# Fitting a nanobody loop to a PqqD family protein

A phenylalanine projects from a helix of this PqqD family protein from Gemmatimonadota, beside a strand whose edge pairs with the nanobody's CDR3 loop.

Target sequence: MLPRPSESAIFRALPEGGVLFSTTSEVYFGVNTVGARIWELLPPATRTFDELCAALVADYSDVSAEVVRGDARRFLEQLAANGLVTPPRPEDDASDATRP

Starting nanobody: QVQLVESGGGLVQAGGSLRLSCAASGNLFGVREVGWYRQTPGSQRELVATISARNNRYAGNTNYVDSVKGRFTISGDNAKNTVYLQMSSLKPEDTAVYYCNLVKLVDELMGWAMYWGQGTQVTVSS

This is the structural model for those sequences.
């Protein structure tokens, strides 16, 4: 499942990509055009990581799907680490809770 | 992540001097620029001075707004992760809250992050 944009995150699109602002930490982040596109594709635009990656592959047809998935995963991790997205609640991943 | 703490503000007579300090802590990998901005009530923050950084060292490229050239000097102490603003020949119009600002690289897609300190008051009396 994809994380959702945080209520405390504000995004402004720019020709070279965009700027994200966290209202809670008061930190500004610059993103390139690919990062801006990933942000725009977060829920509700797509629902799953596979859907998001499919949209990116369609947008960037001369890049391998493996590279697209790797870059998207790393970017989502950065968004989470900086409080810009809200991850799924633990109870929404009950299958993971049963693993050793 | 990054925390910036300004100090050195206060009340000073016109013609006097102050040195502001901005101590940076936290994850300082990739710092590219540190600067000082100032703000008066009811106005936007304005740039005062910047110093560039490379490989976590303050590399000496500096920039100043015209109104402070020749009076203010920005410098860095790499061992202390601290940037200074030496202010001389202070004028009443220099009265403001002074904020430290830091820009660092993150990665390709999220290229940079920008951090602010809480500010230090400088008051120049005539």

That phenylalanine is F75. Mutations always belong to the binder, and the partners they contact to the target. Numbering is sequential, not by antibody convention. Structures and binding effects alike are computed, so experiments might disagree. Each trial modifies the incumbent, the best design so far.

## Trial 1: M110->A + W112->F + Y115->R

In CDR3, M110 touches F29, V31, F75, Q78 and L79, W112 covers V19 and Y28 through G30, and Y115 meets V27. Is this variant a predicted downgrade?

Result: Yes, a large one. No reliable pose emerges. Lost hydrophobic bulk may be responsible, though no mutation is isolated.

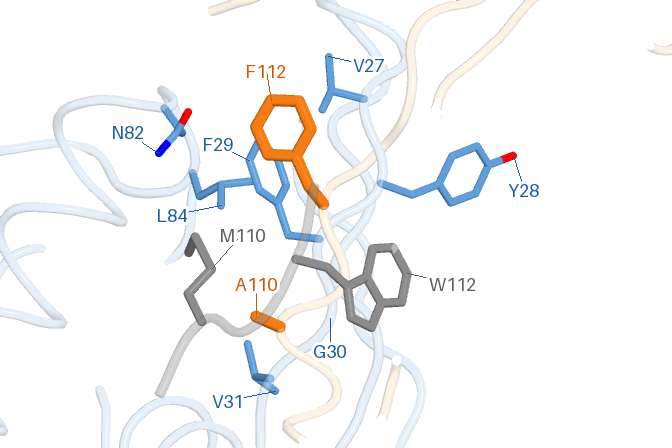
M110->A + W112->F overlaid on the earlier pose near F29 and V31, with old side chains gray, new ones orange and target residues blue. Dashes in these pictures mark polar contacts in a single prediction; the text goes by what most predictions agree on, which may be fewer bonds.

## Trial 2: L109->I

L109 shares a backbone hydrogen bond with N32 and touches helical residues V34, G35, D71 and F75. How is predicted binding affected?

Result: Very positively, making this the incumbent. Isoleucine keeps the bond and trades G35 for packing against N32, while M110 loses V31 and L79. Branching nearer the backbone may fit better here.

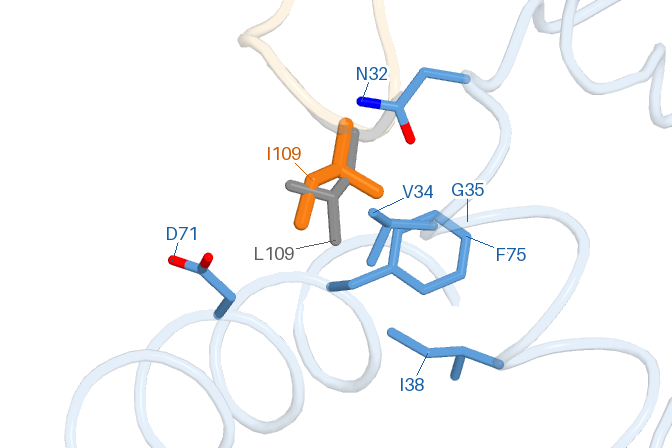
L109->I beside N32, V34 and F75.

## Trial 3: I109->T + A113->V + Y115->W

I109 touches N32, V34, D71 and F75, while A113 meets F29 and Y115 meets V27. What is the modelled net effect?

Result: A large loss. T109 keeps the backbone bond but packs only against F75, and the other two keep their partners. The smaller, polar threonine is the likeliest cause.

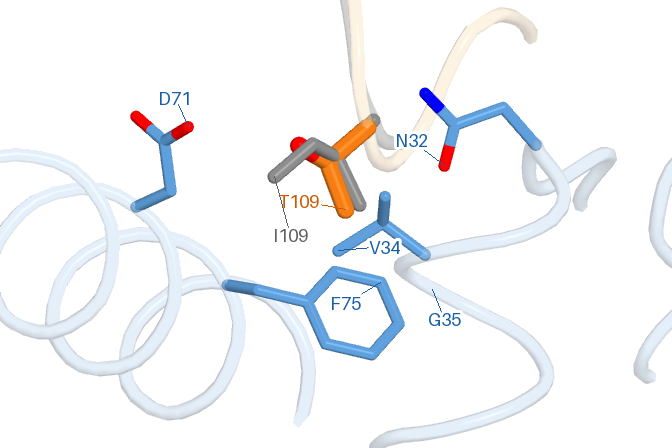
I109->T beside V34, D71 and F75.

## Trial 4: D107->H + I109->W + M110->I

D107 grazes R74 and Q78, while I109 and M110 share F75. What do these mutations do to predicted affinity?

Result: They reduce it sharply. The pose is uncertain, but tryptophan may crowd the helices, and isoleucine lacks methionine's reach.

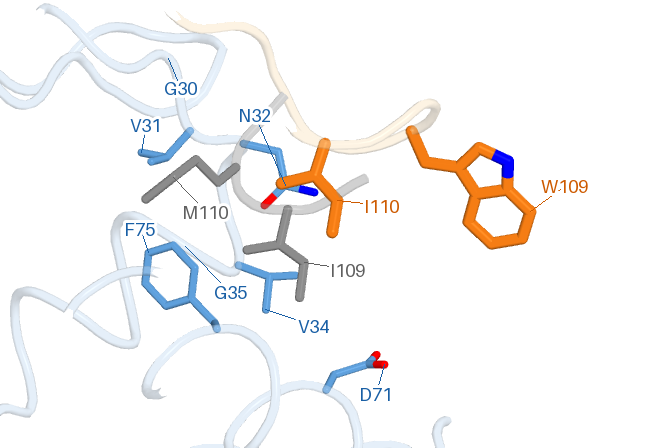
I109->W + M110->I overlaid on the earlier pose near N32 and F75.

## Trial 5: D107->I + E108->G + I109->Q

D107 brushes R74 and Q78, while E108 and I109 make backbone hydrogen bonds to N32. Does modelled binding match, exceed or fall short of the incumbent's?

Result: It falls far short, with no dependable pose. Glycine may loosen the loop, and polar glutamine may suit V34 and F75 poorly.

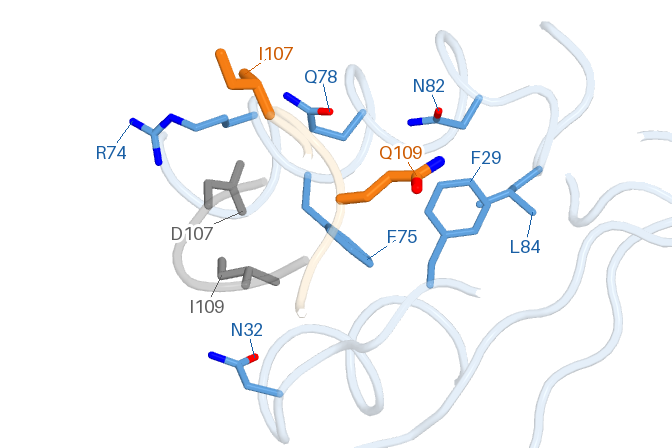
D107->I + I109->Q overlaid on the earlier pose near F75 and Q78.

## Trial 6: V31->I + V106->I + I109->L

Binder V31, in CDR1, has no steady partner, V106 skims Q78, and I109 rests against N32 and both helices. What is the expected affinity change?

Result: A large decrease. I106 packs against F29 and Q78 and M110 regains target V31 and L79, but L109 loses the N32 packing. Undoing trial 2 probably outweighs the added contacts.

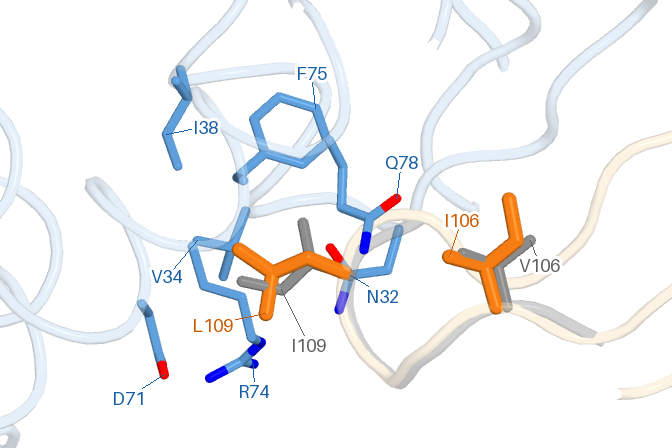
V106->I + I109->L beside N32, F75 and Q78.

## Trial 7: G30->N + V106->L + G111->Q

Binder G30, in CDR1, lacks steady contact, V106 grazes Q78, and G111 pairs backbones with target G30. Should we expect a downgrade?

Result: No, an upgrade, and all three mutations carry forward. Q111 keeps the pairing and adds packing against N32, a plausible but unisolated contribution. L106 only brushes F29 and Q78, binder N30 stays unengaged, and M110 regains L79.

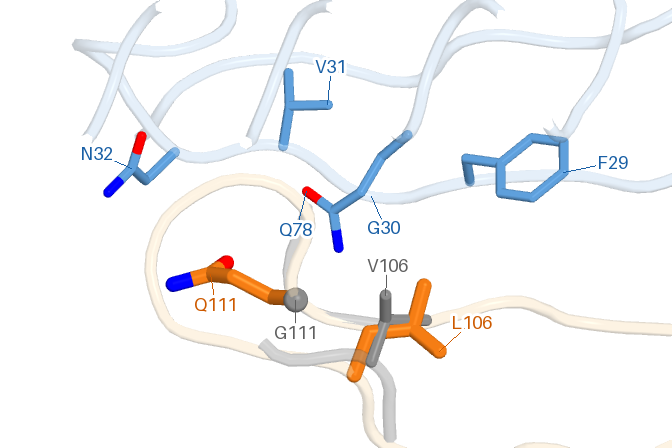
V106->L + G111->Q beside F29, N32 and Q78.

## Trial 8: L106->F + I109->Y + A113->L

L106 skims F29 and Q78, I109 lies between V34 and F75, and A113 touches F29. How does computed binding respond?

Result: Very negatively. No clear pose forms, perhaps because three enlarged side chains overcrowd the interface.

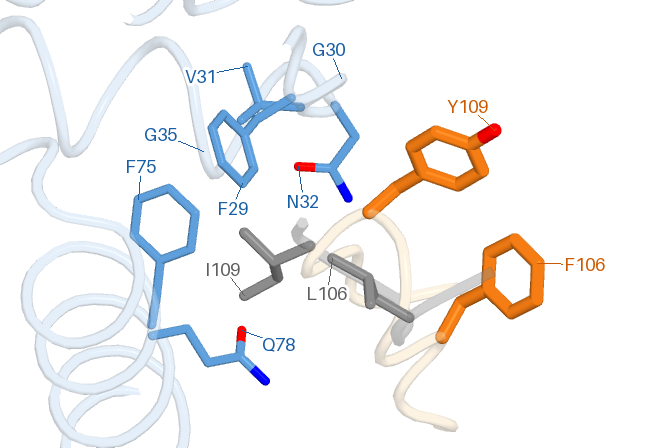
L106->F + I109->Y near F29, F75 and Q78.

## Trial 9: N56->G + I109->L + M114->S

N56, in CDR2, has no steady partner, while I109 bonds to and leans on N32, as M114 does with Y28. What net effect is predicted?

Result: A large loss, with the pose unresolved. Leucine is suspect given trial 2, and serine may sacrifice packing against Y28.

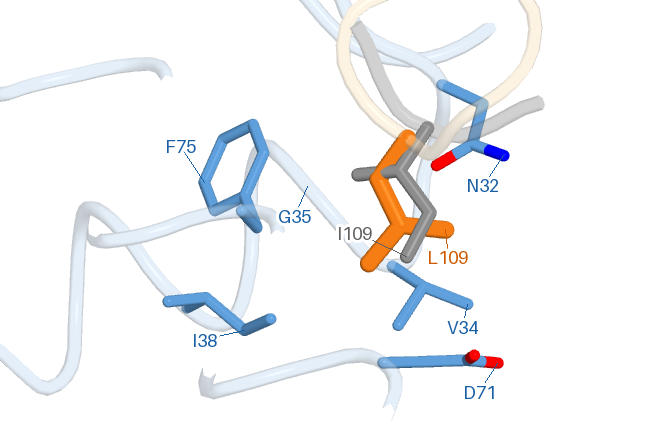
I109->L near N32, V34 and F75.

## Trial 10: M110->S

M110 spans from strand residue F29 to helical F75, Q78 and L79. What does serine do to expected affinity?

Result: It reduces it greatly, leaving no reliable pose. Serine is probably too short and polar to fill this largely hydrophobic space.

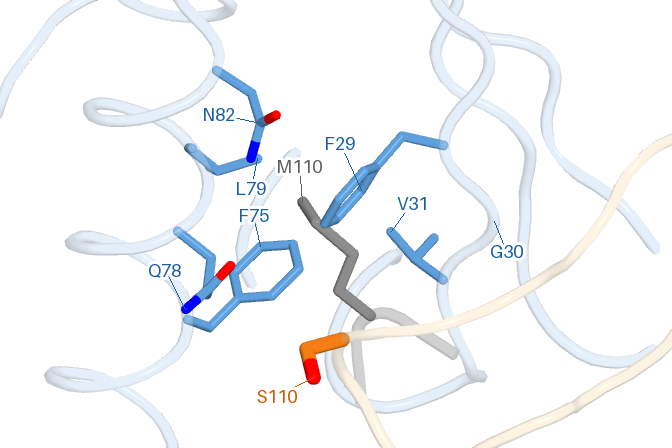
M110->S near F29, F75 and L79.

## Trial 11: M110->T + M114->V + Y115->I

M110 bridges F29 and F75, M114 pairs with Y28, and Y115 touches V27. Is the variant predicted to retain the incumbent's binding?

Result: It falls far short. Its contacts are uncertain, though shortening M110 could suffice, as trial 10 suggests.

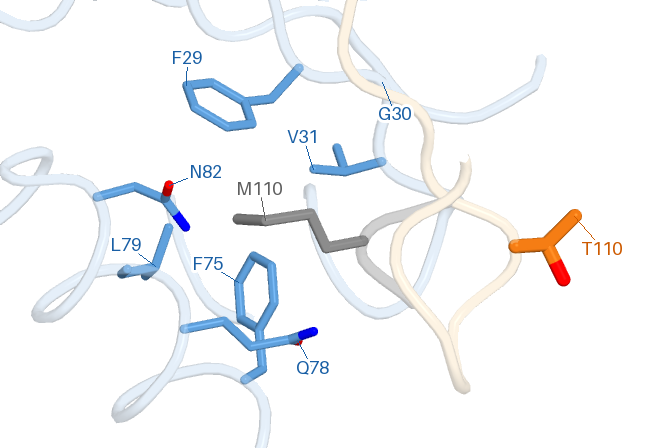
M110->T overlaid on the earlier pose near F29 and F75.

## Trial 12: Y58->L + L105->E + D107->T

Y58 in CDR2 and L105 in CDR3 lack steady partners, while D107 now hydrogen-bonds to Q78. What affinity change is expected?

Result: An increase, giving a new incumbent. T107 keeps the bond and also packs against Q78, while L58 and E105 stay unengaged. Threonine is the likeliest contributor, although the three are tested together.

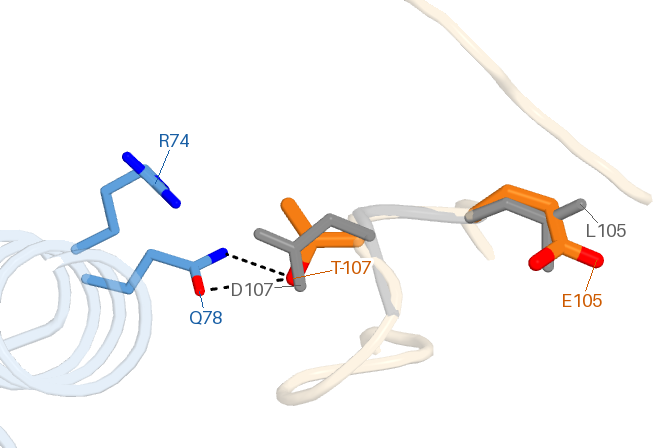
L105->E + D107->T with R74 and Q78.

## Trial 13: M110->D

M110 nestles among F29, F75, Q78 and L79. Is aspartate a predicted downgrade?

Result: Yes, a severe one, without a trustworthy pose. Burying a short, charged side chain among hydrophobic groups is probably costly.

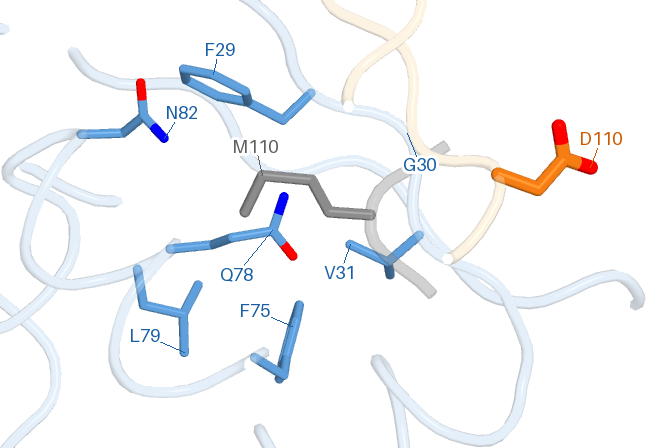
M110->D overlaid on the earlier pose near F29, F75 and L79.

## Trial 14: I109->Y

I109 contacts N32, V34, D71 and F75. How does tyrosine alone affect modelled binding?

Result: Negatively. It keeps the backbone bond, reaches I38 and hydrogen-bonds to D71, but stops packing against N32. Isoleucine's compact fit seems worth more than the extra reach.

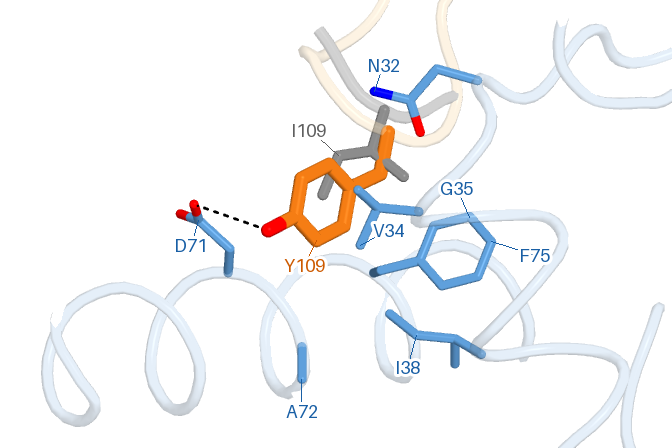
I109->Y beside N32, I38 and D71.

## Trial 15: T107->H

T107 both hydrogen-bonds to Q78 and rests against it. What is the computed net effect?

Result: A large loss. Histidine still touches Q78 but drops the hydrogen bond, suggesting that this bond matters.

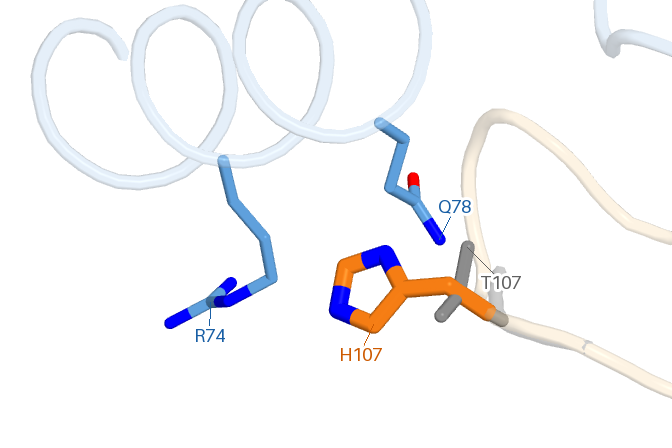
T107->H beside R74 and Q78.

## Trial 16: T107->S + I109->Y + M114->W

T107 engages Q78, I109 meets N32 and both helices, and M114 pairs backbones with Y28. What happens to predicted affinity?

Result: It drops steeply. S107 keeps its bond but loses packing, and Y109 behaves as in trial 14. W114 spreads over target Y28 through G30, while W112 loses V19, Y28 and F29, suggesting that the tryptophans compete. E108 also nears the like-charged D71.

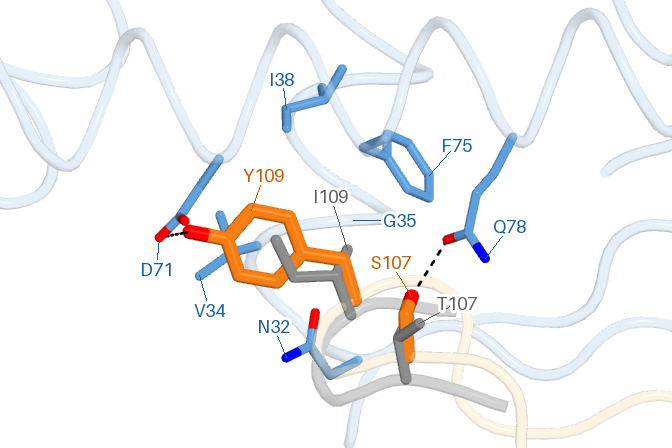
T107->S + I109->Y beside D71, F75 and Q78.

## What does this target want from a binder?

The best design comes from trial 12 and is predicted to bind far better than the start. It carries G30->N + Y58->L + L105->E + V106->L + D107->T + L109->I + G111->Q.

Final sequence: QVQLVESGGGLVQAGGSLRLSCAASGNLFNVREVGWYRQTPGSQRELVATISARNNRLAGNTNYVDSVKGRFTISGDNAKNTVYLQMSSLKPEDTAVYYCNLVKELTEIMQWAMYWGQGTQVTVSS

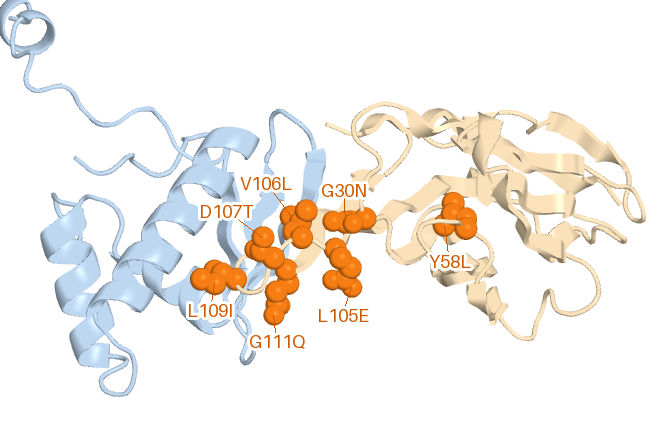
The final complex, target pale blue and binder pale orange, with mutated side chains as orange spheres.

The predictions favor a CDR3 whose backbone pairs with target Y28, G30 and N32. Two hydrophobic binder residues anchor it at F75: a compact isoleucine at 109 and a long, flexible methionine at 110. At 107 they favor a small hydrogen-bonding residue, with threonine also packing against Q78.

Binder Q111 rests against N32, while W112, A113, Y115 and framework W116 cover the target's strands, although their individual contributions are untested.

The predictions argue against short polar or charged residues at 110, leucine or tyrosine at 109, and histidine at 107. Extra contacts are a poor guide when they come at the expense of an anchor's fit.